Side-chain requirements of a minibinder against a YlxR family protein

The target was a YlxR family protein from Gleimia hominis, or possibly one domain of it. The site examined combined several strands with neighbouring helices and loops, and presented both nonpolar and charged side chains.

Target sequence: MSPVYTDRNVPVRTCVGCRRRKPASDMVRYVWDASAQTVVLDSARKRPGRGAWMCDDPKCQQRAERTRAFNRAFRL

Starting minibinder, 82 residues: GEEKLRLVSIRYDKESNTLFLRFRDENGRLALIMLPIPFSPAVKKVIEELRKKFEKPLTIDEILRILKEERKEVEKIIEKLQ

All structures, and all judgements of whether a substitution strengthened, weakened or preserved binding, came from computation rather than experiment. Each round modified the best design so far, called the current lead, and was compared with it.

Round 1 introduced P36L in the binder's third strand. The starting design could not be placed reliably on the target, so the proline had no assignable contacts. The variant was predicted to bind far more tightly and became the current lead. L36 rested against target W32 and L76 and formed a backbone hydrogen bond with target Q37. Proline lacks an amide hydrogen, so its removal probably freed the strand to pair with the target.

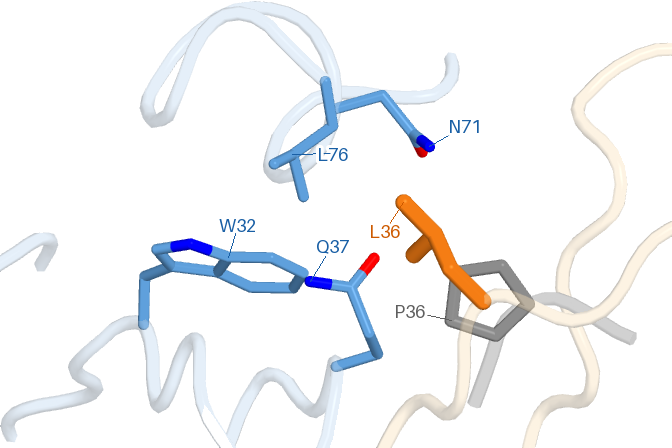
P36L near target W32, Q37 and L76, with the old side chain gray, the new one orange and target residues blue. Dashes in these pictures mark polar contacts in a single prediction; the text goes by what most predictions agree on, which may be fewer bonds.

Round 2 tested R22Q+R71Y. In the binder's second strand, R22 had formed a salt bridge with target E65, while R71, in its second helix, lay against target Q37. The change seemed to hurt predicted binding badly and was discarded. Y71 still met Q37, but Q22 only grazed target Q61, making the lost charge pair a likely contributor.

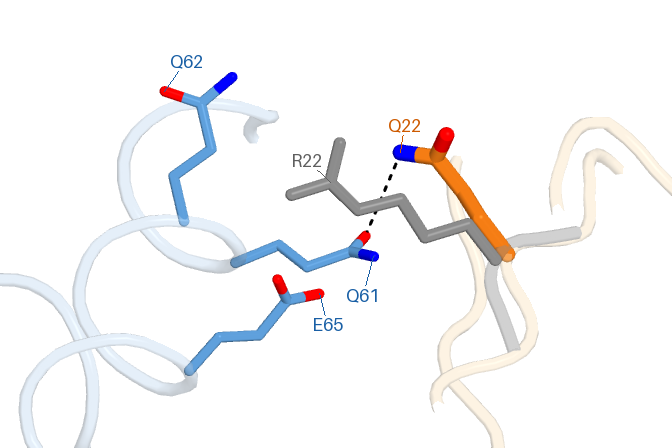
R22Q beside target Q61, Q62 and E65.

Round 3 replaced the same partner of target E65 on its own, with R22Y. Predicted affinity decreased, and the current lead stood. Y22 leaned on target Q61 and hydrogen-bonded to E65, while binder L32 lost its Q61 contact. A neutral hydrogen bond apparently could not replace the salt bridge.

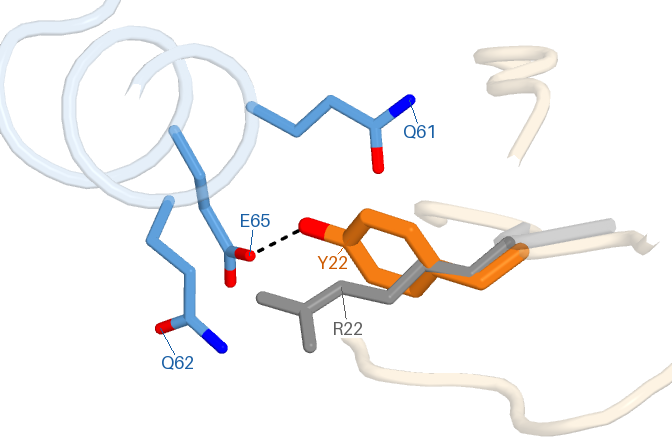
R22Y beside target Q61, Q62 and E65.

Round 4 made I60V+E79K in the second helix, where I60 touched target L41 and E79 had no persistent contact. The variant was expected to bind much like the current lead and was not adopted. V60 still reached L41 and K79 found no steady partner, suggesting tolerance at both positions.

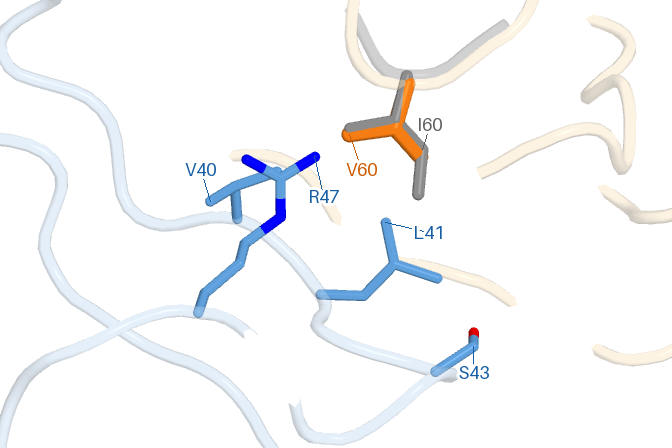
I60V near target V40, L41, S43 and R47.

Round 5 combined F20H+R71Q. F20, in the second strand, had lain against target E65, and R71 against target Q37. The pair appeared very damaging in the prediction and was dropped. H20 kept its contact, but Q71 only skimmed target A36 and Q37, and binder L32 left target Q61. Weaker packing at position 71 may have mattered, although neither substitution was isolated.

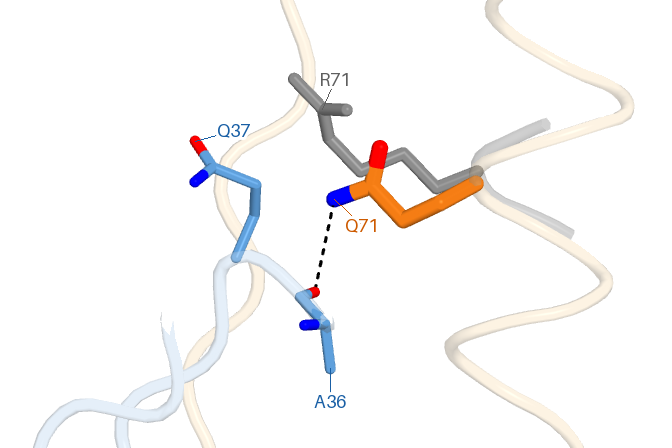
R71Q beside target A36 and Q37.

Round 6 tested R11K+L64E. R11, in the first strand, also formed a salt bridge with target E65, and L64, in the second helix, covered target T38 and V40. Computed affinity fell steeply, leaving the current lead in place. K11 had no stable contact. E64 kept V40 and paired with target R47, but binder D61 lost its own bridge to R47. Lysine may have been too short, and glutamate may merely have displaced an existing charge pair at the cost of nonpolar packing.

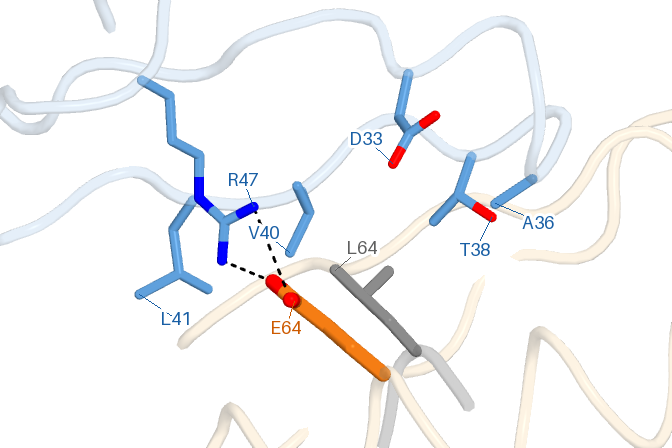
L64E among target T38, V40 and R47.

Round 7 introduced I33V in the third strand, where isoleucine sat against target V40 and L41. The variant was predicted to bind far more loosely and was rejected. V33 made only glancing contact with target T38, V39 and L41. Since a single methylene group had been removed, close hydrophobic fit appeared critical here.

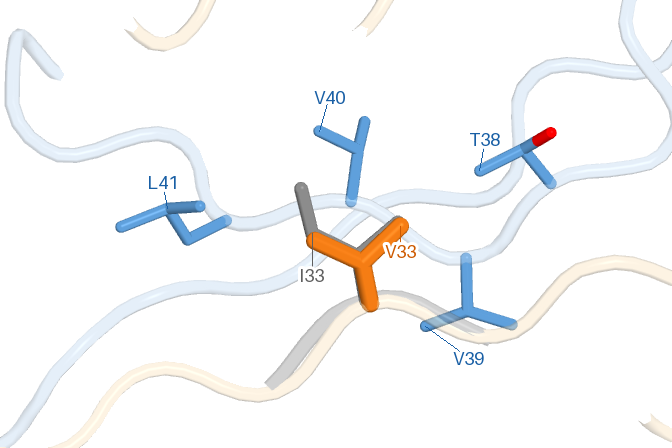
I33V beside target T38, V39, V40 and L41.

Round 8 made R29E+M34L in the same strand. R29 had brushed target D56, while M34 contacted target V39 and F70 and shared a backbone hydrogen bond with V39. The change seemed to hurt severely, as no reliable complex was predicted, and it was discarded. Repulsion between E29 and D56 was plausible, as was a poor fit of the branched leucine, but there were no contacts to distinguish them.

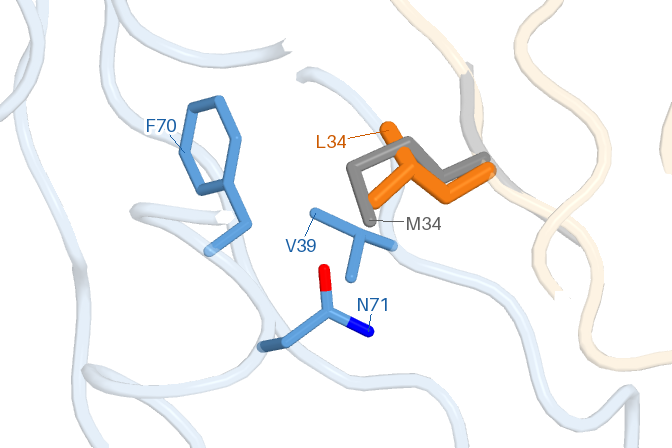
M34L near target V39, F70 and N71.

Round 9 tested E15Q+R29F. Binder loop residue E15 had formed a salt bridge with target R68, and R29 lightly touched target D56. Predicted affinity dropped sharply, so neither was kept. Q15 lay against R68 without the charge pairing, and F29 settled on target V28 and D56. Either the lost bridge or an aromatic ring beside a carboxylate could have outweighed the added packing.

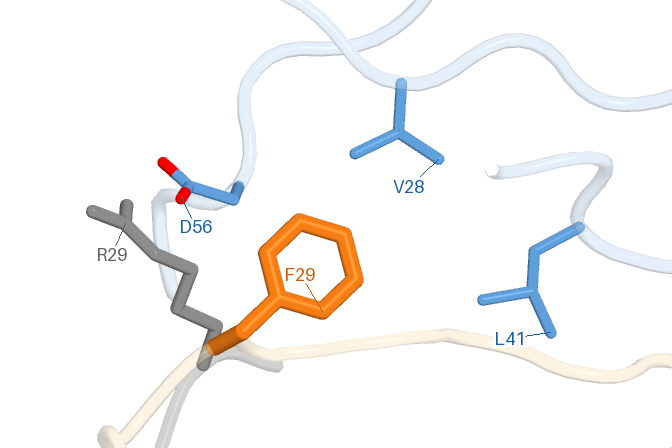
R29F near target V28, L41 and D56.

Round 10 combined D13R+I60E. D13, in the first strand, had grazed target R68, and I60 rested on target L41. The variant was modelled as binding more loosely and was set aside. R13 formed a salt bridge with target E65, and E60 kept L41 while hydrogen-bonding to target S43. However, binder E15, T18 and L32 lost their respective interactions with target R68, N71 and F70, which perhaps cost more than the new bonds supplied.

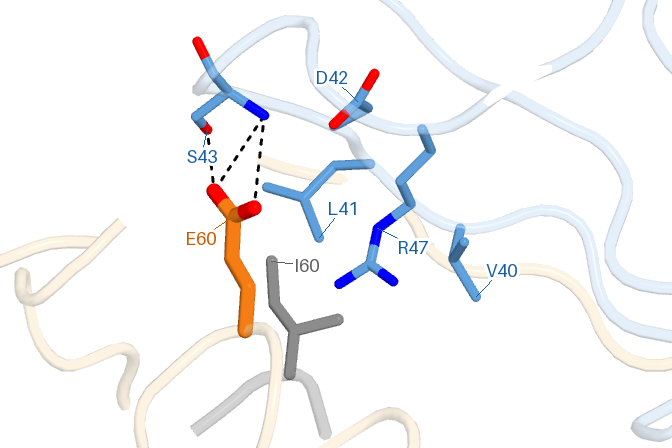
I60E near target L41, D42 and S43.

Round 11 made S16G+R22K. Binder loop residue S16 had marginal contact with target R68 and N71, and R22 paired with target E65. The change appeared to harm predicted binding and was not retained. K22 preserved the salt bridge and G16 remained peripheral, but binder T18 lost its hydrogen bond to N71. A more flexible loop, or lysine's smaller hydrogen-bonding capacity, may have been responsible.

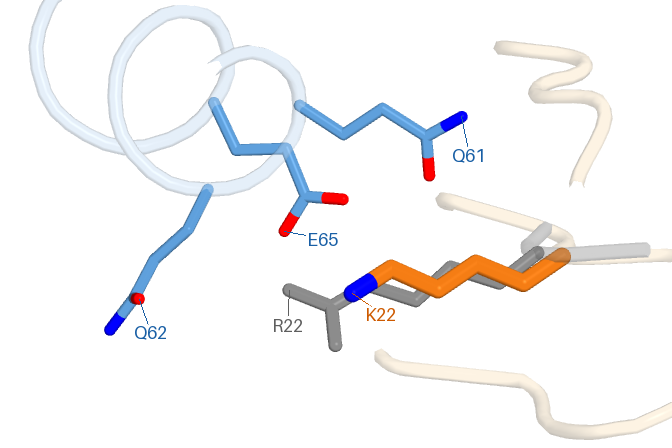
R22K beside target Q61, Q62 and E65.

Round 12 tested L30Q+L32I in the third strand. L30 had touched target P58, while L32 nestled among target Y30, Q61, E65 and F70, its backbone bonding to Y30. Expected affinity decreased greatly, and the current lead stood. The binder could no longer be placed with confidence, so the contacts offered no explanation, although glutamine may have suited the nonpolar proline ring poorly.

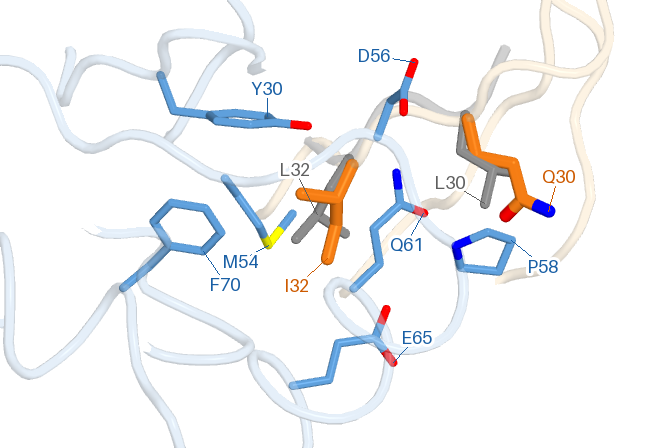
L30Q+L32I among target Y30, P58, Q61, E65 and F70.

Round 13 introduced A31G+M34Q, also in the third strand, where A31 lay on target L41 and M34 on target V39 and F70. The variant was predicted to bind more tightly and became the current lead. Q34 kept the methionine's contacts and added a hydrogen bond to target N71. G31 itself made little contact, but the backbones of binder L30 and L32 gained hydrogen bonds to target Q61 and L41 respectively, and binder L5 reached L41. Glycine may have let the strand settle closer. Together these gains apparently outweighed the interactions lost by binder E15, T18 and L32 with target R68, N71 and Q61.

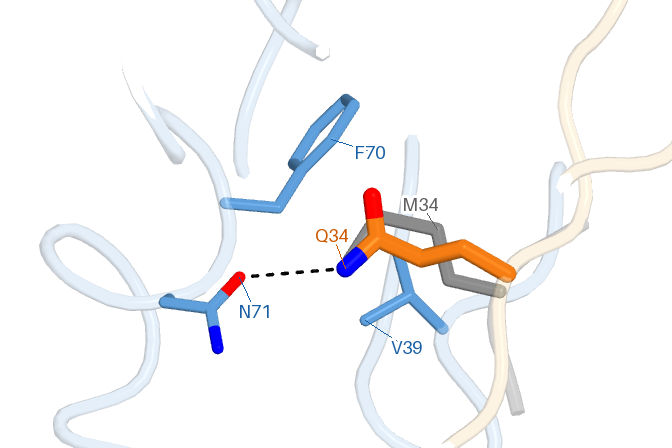
M34Q near target V39, F70 and N71.

Round 14 made L64F+R71L in the second helix, replacing residues that touched target T38 and V40, and target Q37, respectively. The change seemed to hurt modelled binding considerably and was dropped. F64 met target D33, A36 and T38 but left V40, and L71 shifted to A36. Hydrogen bonds from binder E3, L32 and K68 to target S43, L41 and S35 disappeared, suggesting a broader displacement.

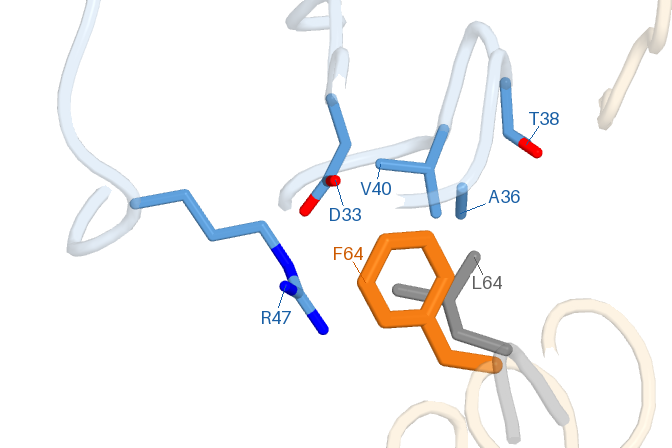
L64F among target D33, A36, T38 and V40.

Round 15 applied L64F alone to the leucine covering target T38 and V40. Predicted affinity fell steeply, with no dependable bound arrangement, and leucine was retained. Phenylalanine was thus sufficient to disrupt the modelled interface, probably through its bulk.

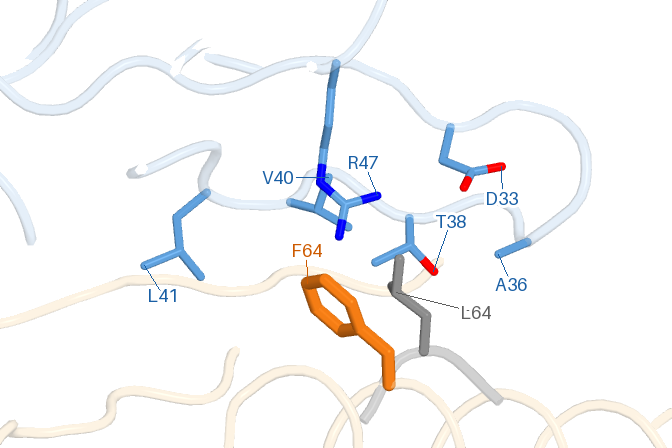
L64F near target T38, V40, L41 and R47.

Round 16 tested L32Q+L35I in the third strand. L32 now lay against target Y30, M54 and F70, and L35 against target T38. The variant was expected to bind about as well as the current lead and was not adopted. I35 kept T38, and Q32 retained the backbone bonds while adding hydrogen bonds to target Q61 and E65. Binder Q34 lost target F70 and N71, and binder K68 lost target S35, so gains and losses may have cancelled.

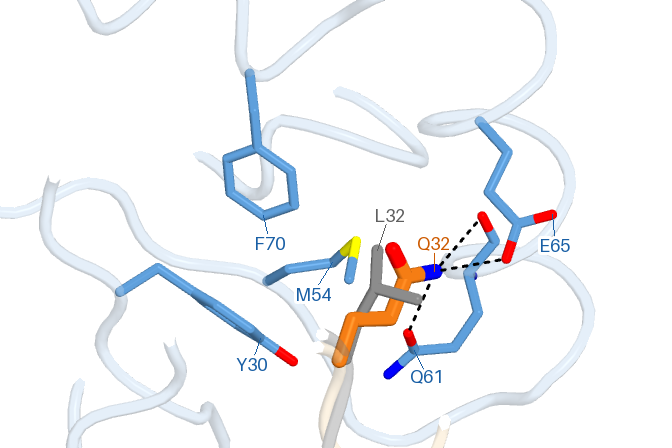
L32Q among target Y30, M54, Q61 and E65.

Round 17 combined F20Y+G31A. F20 had rested on target E65, and G31 skimmed target Y30, L41 and Q61. The change appeared to weaken predicted binding and was discarded. Y20 kept its contact and A31 pressed on L41, but binder L5 lost L41, and the binder's L32 backbone lost its bonds to Y30 and L41. Although contacts formed elsewhere, this fitted the idea that a methyl group at position 31 held the strand away. An effect of the tyrosine could not be excluded.

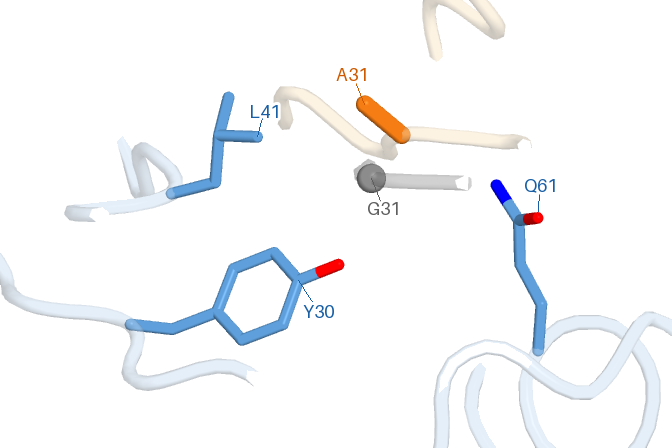
G31A beside target Y30, L41 and Q61.

Round 18 made E15K+L32I. E15 by then had no persistent partner, and L32 contacted target Y30, M54 and F70. Predicted affinity increased, and the variant became the current lead. K15 remained unengaged, while I32 kept the backbone bonds and exchanged F70 for target Q61. Binder R22 gained a hydrogen bond to Q61, although binder R29 came near the like-charged target R45. Isoleucine's preference for strands may have helped, but neither substitution was tested alone. The result also pointed to L30Q as the likelier problem in round 12, albeit in a different background.

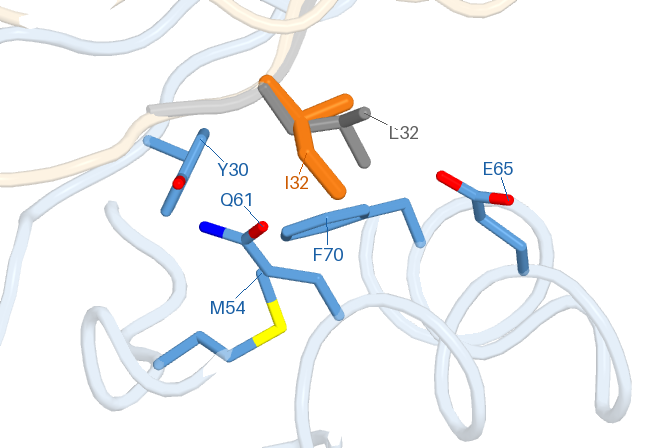
L32I among target Y30, M54, Q61 and F70.

The best design overall carried E15K+A31G+L32I+M34Q+P36L. It had a confidently modelled interface and was predicted to bind far better than the starting design.

Final sequence: GEEKLRLVSIRYDKKSNTLFLRFRDENGRLGIIQLLIPFSPAVKKVIEELRKKFEKPLTIDEILRILKEERKEVEKIIEKLQ

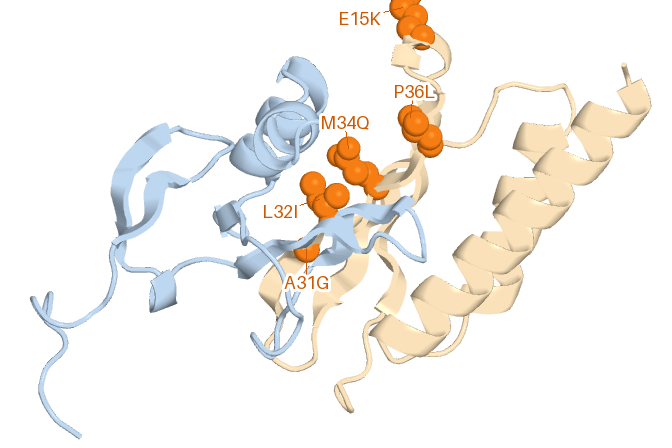
The final complex, with the target pale blue, the binder pale orange and side chains that differ from the start as orange spheres.

Taken together, the predictions favored a binder strand whose backbone paired with target V39 and L41. Along it, they preferred glycine at 31, isoleucine at 33 against target V40 and L41, and glutamine at 34 reaching target N71, although 31 and 34 were improved together. Position 32 was more tolerant, with isoleucine in the best design. Leucine was much preferred to proline at 36, perhaps for its backbone, since it had no steady contact in the final complex.

Around that strand, the predictions favored arginines at binder 11 and 22 to pair with target E65, and leucine at 64 over target T38 and V40. Binder F20, R29, L30 and R71 were best left in place, though the evidence came only from paired substitutions. The changes to avoid were a shorter side chain at 33, an aromatic or probably an acidic one at 64, and loss of the positive charge at 22. New polar contacts brought no predicted benefit in several variants where existing interactions gave way.